Antibody Fv design against a Gemmataceae BON domain-containing protein

The target is a BON domain-containing protein from a Gemmataceae bacterium: MTLDTHECRIDPGCQEILDELEARVRNSLGGRLQDFRILRQDGCLILQGRATSYYVKQLAQHHVQACSELPVLANDIEVV

The starting Fv, numbered sequentially along each chain: VH: EVQLQESGPSLVKPSQTLSLTCSVTGDSVTSNFWSWIRKFPGNKLEYMGYIYPGGGTYYHPSLKSRISITRDTSKNQYYLQLNSVTTEDTATYYCARMPFKYWGQGTSVTVSS VL: DIVLTQSPATLSVTPGDSVSLSCRASQSVGRFLHWYQQKSHESPRLLIKYASTLHSGIPSRFSGSGSGTDFTLSINSVETEDFGMYFCQQYDFETVTFGGGTKLEIK

All structures here, and all judgments of whether a swap strengthens, weakens or preserves binding, are computed rather than measured.

The first mutant is light F32V. Light Phe32 rests against target Glu20, Leu21, Arg24 and Cys67. The swap is predicted to be very harmful, and the mutant cannot be placed reliably on the target. Valine is probably too short to span these residues as the ring does. The starting design remains the parent.

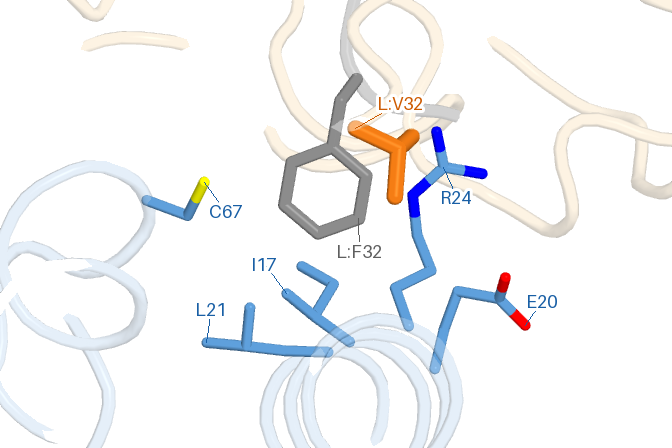
Light F32V beside target Glu20, Leu21, Arg24 and Cys67, with the old side chain gray, the new one orange and target residues blue. These views use one predicted model apiece and draw its polar contacts as dashes; the description keeps to bonds found in a majority of the models.

Heavy Y50S replaces a tyrosine that lies against target His62 and hydrogen-bonds to it. This is predicted to be neutral, and the parent stays. Serine makes no lasting contact, which suggests that the tyrosine adds little in this parent.

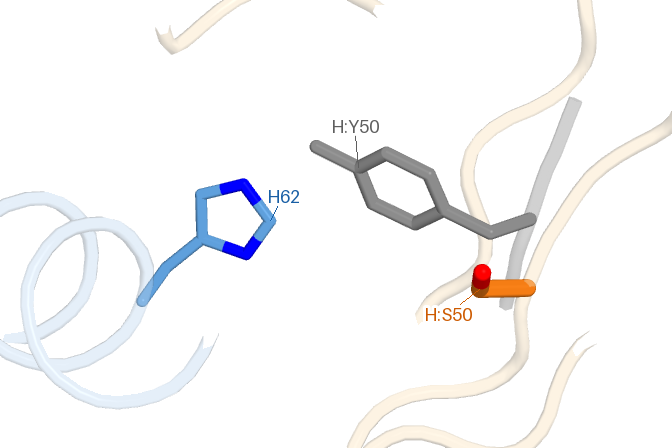
Heavy Y50S with target His62.

Light F93Y adds a hydroxyl to a ring nestled among target Leu21, Arg24, Val25, Ser28 and His63. Computed binding goes down, and no dependable bound structure emerges. This partly hydrophobic pocket may offer the hydroxyl neither room nor a hydrogen-bonding partner.

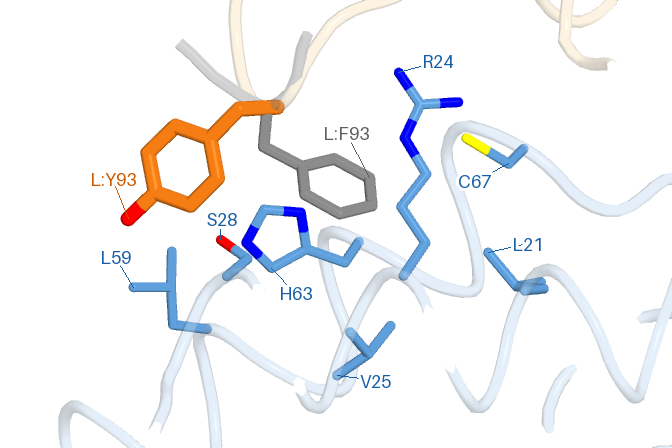
Light F93Y among target Leu21, Arg24, Val25, Ser28 and His63.

Heavy F33T shrinks a side chain that touches target His62 and Gln65. The mutant comes out far ahead in the prediction and becomes the parent. Threonine still touches His62 and now hydrogen-bonds to it. The heavy Ser31 backbone and heavy Asn32 gain hydrogen bonds to target Gln65, and heavy Pro99 reaches target Ala66, although light Arg31 stops packing against target Glu20. Removing the bulky ring likely lets the heavy loop settle closer to the helix.

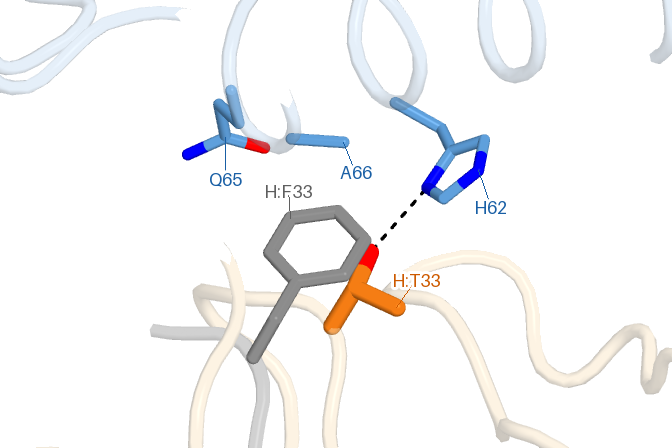
Heavy F33T facing target His62, Gln65 and Ala66.

Heavy K101I changes a lysine that only grazes target Asp4 and Glu69. Computed binding holds about level, so the swap is not kept. Isoleucine leans on Glu69 while heavy Asn32 loses its bond to target Gln65, and the two effects may cancel.

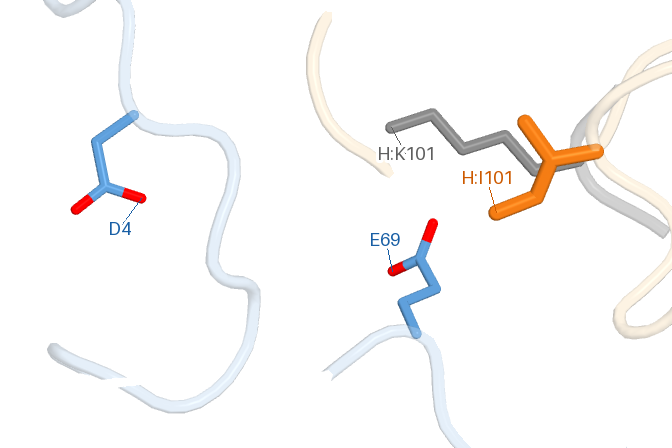
Heavy K101I near target Asp4 and Glu69.

The next mutant combines heavy Y52N, light Y91P and light T95S. Heavy Tyr52 touches target His62, and light Thr95 has no stable partner. Light Tyr91 hydrogen-bonds to target His62, His63 and, through its backbone, Arg24, and packs against His62, Ala66 and Cys67. The combination is predicted to be deleterious. Proline keeps only the Ala66 and Cys67 contacts, the asparagine just brushes target Gln58, and the serine stays unengaged. Heavy Ser31 and Thr33 also lose their hydrogen bonds to the target. Proline is the likeliest cause, though the swaps are not separated here.

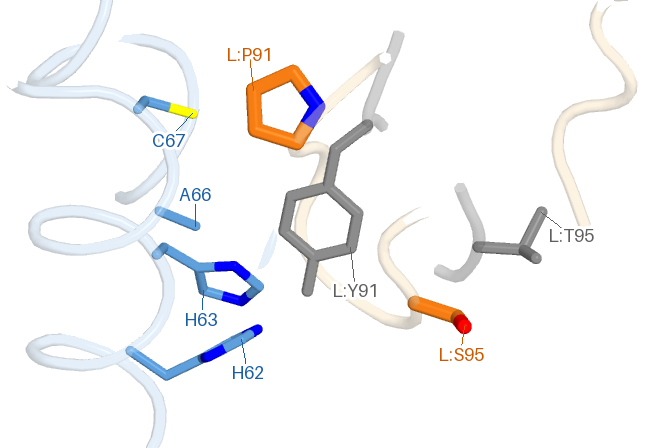
Light Y91P and T95S with target His62, His63, Ala66 and Cys67.

Light T53S trims a methyl group from a residue with no persistent target contact. The swap is predicted to be harmless but brings no gain, and is left out. Serine makes no steady contact either, so the position probably lies outside the working interface.

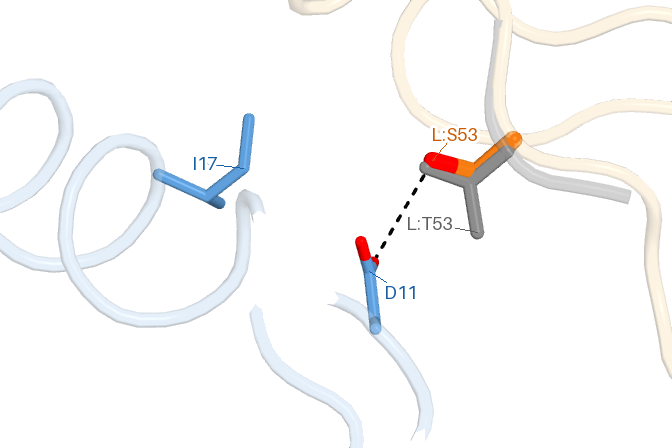
Light T53S with target Asp11 and Ile17.

Light Y50Q replaces a tyrosine that covers target Ile17 and hydrogen-bonds to the backbone of target Cys67. The change is expected to hurt. Glutamine retains both interactions, so the contacts do not explain the loss. A rigid, broad ring may simply make them better than a flexible chain.

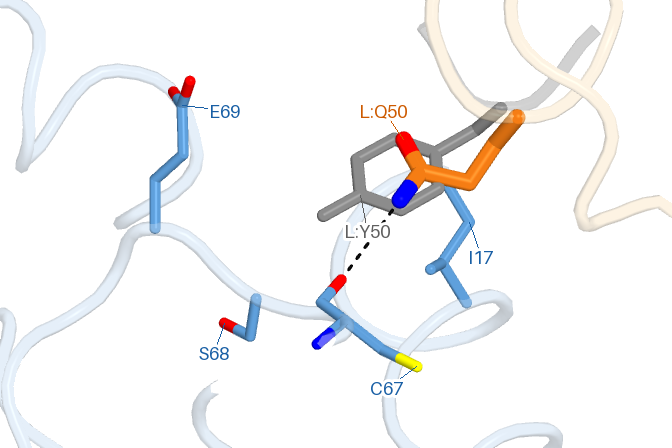
Light Y50Q beside target Ile17, Cys67, Ser68 and Glu69.

Heavy Y52N, heavy P53N and light R31H come together. Heavy Tyr52 lies against target His62, and heavy Pro53 skims target Gln58 and Gln65. Light Arg31 forms a salt bridge with target Glu16, touches Ile17 and bonds through its backbone to Glu20. Computed binding goes up, and this mutant becomes the parent. Heavy Asn52 keeps the His62 contact, and heavy Asn53 hydrogen-bonds to Gln65. Light His31 gives up Glu16 and Ile17 but adds packing and a side-chain hydrogen bond at Glu20. The new polar contacts plausibly help, but no one swap can be credited.

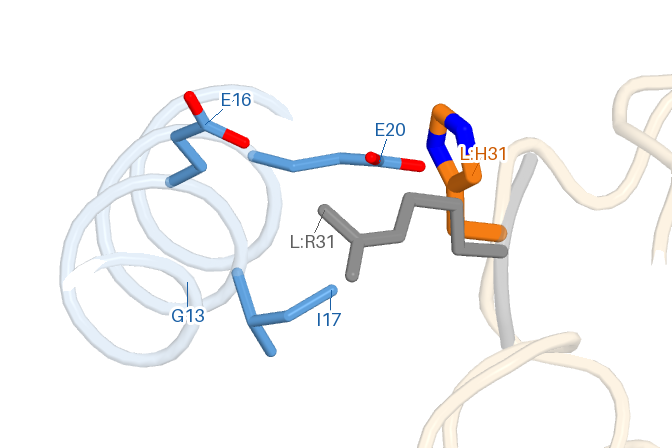
Light R31H near target Glu16, Ile17 and Glu20.

Light H31I then replaces the histidine that grips target Glu20. This mutant comes out behind in the prediction. Isoleucine touches target Ile17 and Glu20 without hydrogen-bonding, and light Phe32 loses contact with Ile17. The glutamate appears to favor a hydrogen-bond donor over hydrophobic contact alone.

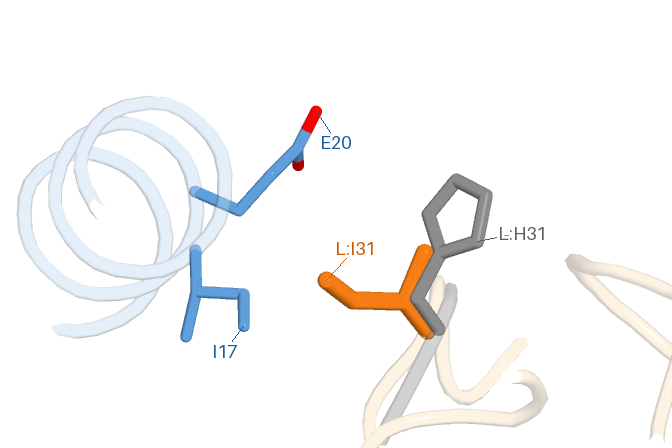
Light H31I with target Ile17 and Glu20.

Light Y91L removes the tyrosine that bonds to target Arg24, His62 and His63 and rests on Ala66 and Cys67. Computed binding goes down sharply. Leucine preserves only the backbone bond to Arg24 and the Cys67 contact. Hydrophobic bulk apparently cannot replace a ring that carries a hydroxyl out to the histidines.

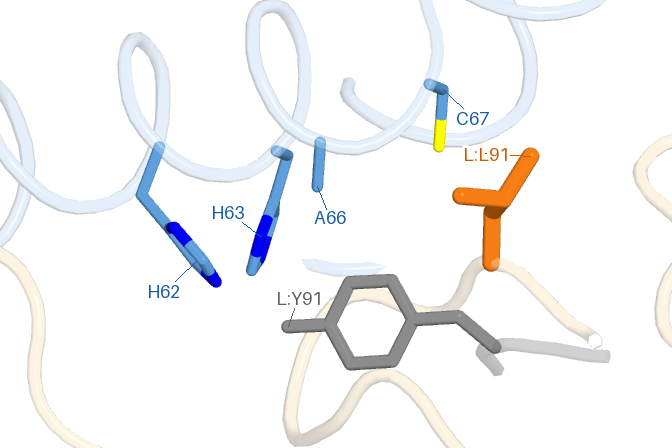
Light Y91L facing target His62, His63, Ala66 and Cys67.

Heavy T33I changes the threonine that touches and hydrogen-bonds to target His62. It is predicted to be beneficial and gives the new parent. Isoleucine spreads across target His62, Gln65 and Ala66, heavy Asn52 now bonds to His62, and heavy Pro99 reaches target Cys67, while heavy Asn53 loses its bond to Gln65. Threonine and isoleucine are both beta-branched and smaller than phenylalanine, so shape probably matters more here than the hydroxyl.

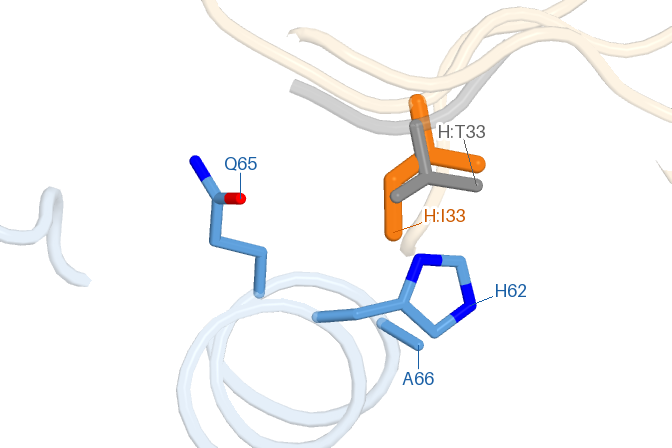
Heavy T33I against target His62, Gln65 and Ala66.

Another mutant joins heavy Y50L, light K49E and light F93K. Heavy Tyr50 bonds to target His62, light Lys49 forms salt bridges with target Glu7 and Glu69, and light Phe93 fills the pocket around target Leu21 and Val25. The set is predicted to be strongly deleterious. The Fv binds in a different modelled pose, with the leucine on target Tyr54, the glutamate grazing target His62 and His63, and the lysine just reaching target Ser53. Repulsion between glutamates and the cost of burying a lysine could each disfavor the original arrangement.

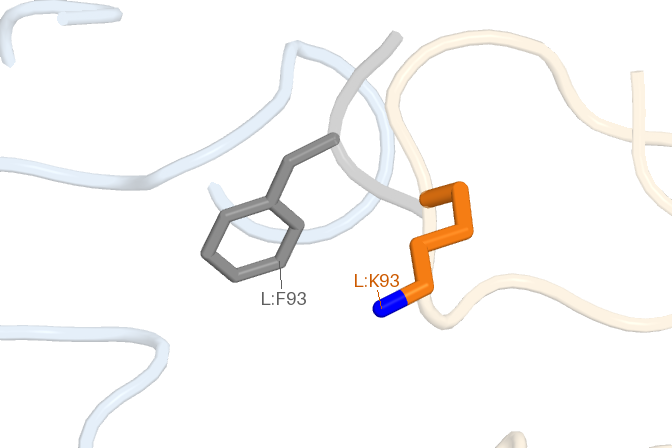
Light F93K, with the parent laid onto the new pose and no target residue near enough to draw.

Heavy K101I returns in the current parent, where the lysine only brushes target Glu69. It is again predicted to be neutral and is not adopted. Isoleucine packs against Glu69, but heavy Pro99 leaves target Ala66 and Cys67, perhaps another even trade.

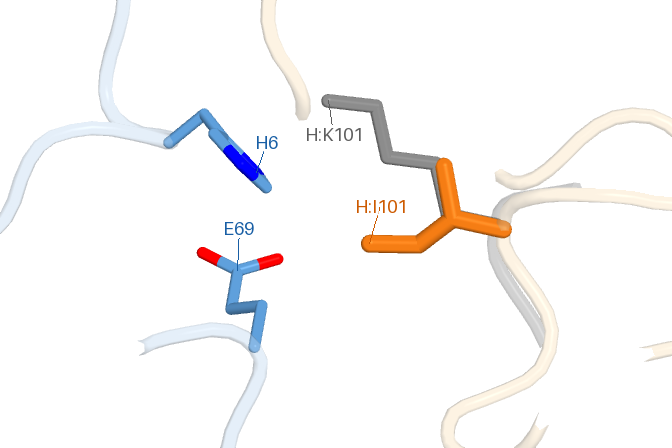
Heavy K101I near target His6 and Glu69.

Heavy N52Y, light F32M and light Y91V follow as a group. Heavy Asn52 bonds to target His62, light Phe32 spans target Ile17, Glu20, Leu21, Arg24 and Cys67, and light Tyr91 holds target His62 and His63. The mutant falls far behind in the prediction. The hydrogen bonds from these positions to the histidines vanish, methionine misses Cys67, and heavy Ser31 and Pro99 lose contacts. A new salt bridge from light Asp92 to target Arg24 does not compensate. Losing the two light-chain rings is the likely cause, with their shares unknown.

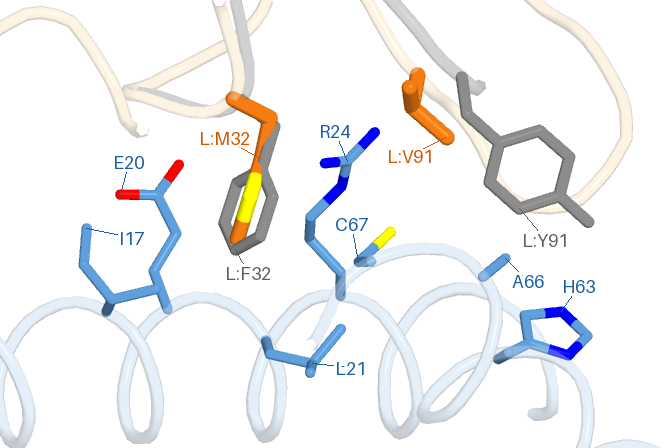
Light F32M and Y91V among target Ile17, Glu20, Leu21, Arg24, His63, Ala66 and Cys67.

Heavy I33L, light H31F and light Y91S alter the isoleucine on target His62, Gln65 and Ala66, the histidine on target Glu20, and the tyrosine on target His62 and His63. Together they are expected to hurt badly. Leucine keeps the isoleucine's contacts, but phenylalanine merely skims target Glu16, and serine retains only the backbone bond to target Arg24. Heavy Tyr50 also leaves His62, and heavy Pro99 leaves Ala66. The contacts point to the light swaps without clearing the leucine.

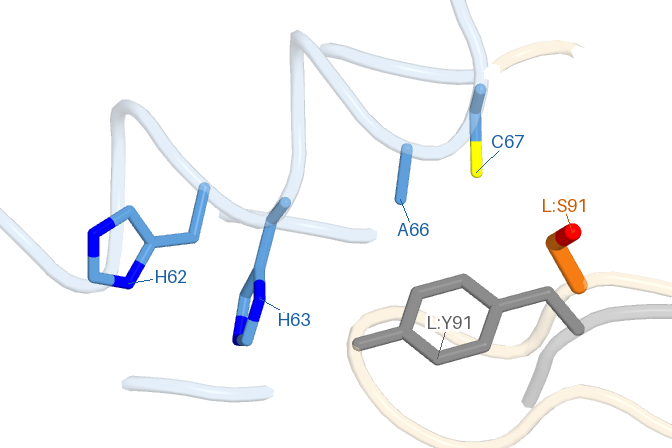
Light Y91S with target His62, His63, Ala66 and Cys67.

Heavy Y50S, light Y91S and light D92S put serine in place of two tyrosines that bond to target His62 and an aspartate at the fringe of target Arg24. Computed binding goes far down, with no trustworthy placement on the target. Since heavy Y50S alone is predicted to be neutral in the starting design, suspicion falls mainly on light Y91S.

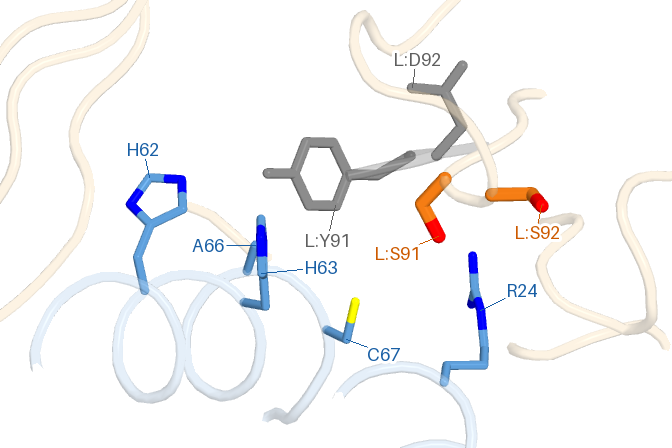
Light Y91S and D92S, laid onto the parent's pose, with target Arg24, His62, His63, Ala66 and Cys67.

Light Y91L is repeated in this parent, where the tyrosine still engages target Arg24, His62, His63, Ala66 and Cys67. It is predicted to be very harmful here too. Leucine hardly reaches Arg24, Ala66 and Cys67, and heavy Pro99 loses Ala66, although light Asp92 gains a salt bridge to Arg24. The missing ring and histidine bonds are again the probable reason.

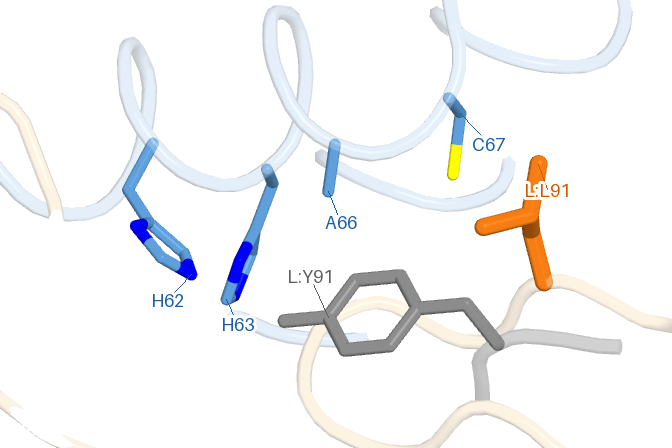
Light Y91L beside target His62, His63, Ala66 and Cys67.

The best design carries heavy F33I, Y52N and P53N with light R31H, has a confidently modelled interface, and comes out far ahead of the start in the prediction: VH: EVQLQESGPSLVKPSQTLSLTCSVTGDSVTSNIWSWIRKFPGNKLEYMGYINNGGGTYYHPSLKSRISITRDTSKNQYYLQLNSVTTEDTATYYCARMPFKYWGQGTSVTVSS VL: DIVLTQSPATLSVTPGDSVSLSCRASQSVGHFLHWYQQKSHESPRLLIKYASTLHSGIPSRFSGSGSGTDFTLSINSVETEDFGMYFCQQYDFETVTFGGGTKLEIK

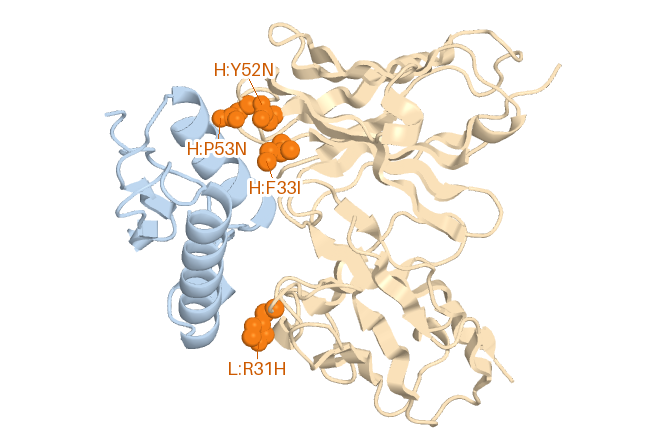
The final complex, with the target pale blue, the Fv pale orange and side chains that differ from the start as orange spheres.

Against this target, the predictions favor an aromatic core on the light chain: Tyr91 bonding to target His62 and His63, Phe32 and Phe93 around target Leu21 and Arg24, and Tyr50 over target Ile17. Beside that core they favor a hydrogen-bond donor such as light His31 at target Glu20, and probably the positive charge of light Lys49 between target Glu7 and Glu69. On the heavy chain they prefer a beta-branched residue at position 33, best of all isoleucine among those tried, against target His62, Gln65 and Ala66. Heavy Asn52 and Asn53 are supported only as part of a group, while heavy positions 50 and 101 and light position 53 tolerate the single swaps tried. The predictions argue against replacing the light-chain contact rings with nonaromatic side chains, adding polarity at light position 93, or making light position 31 purely hydrophobic.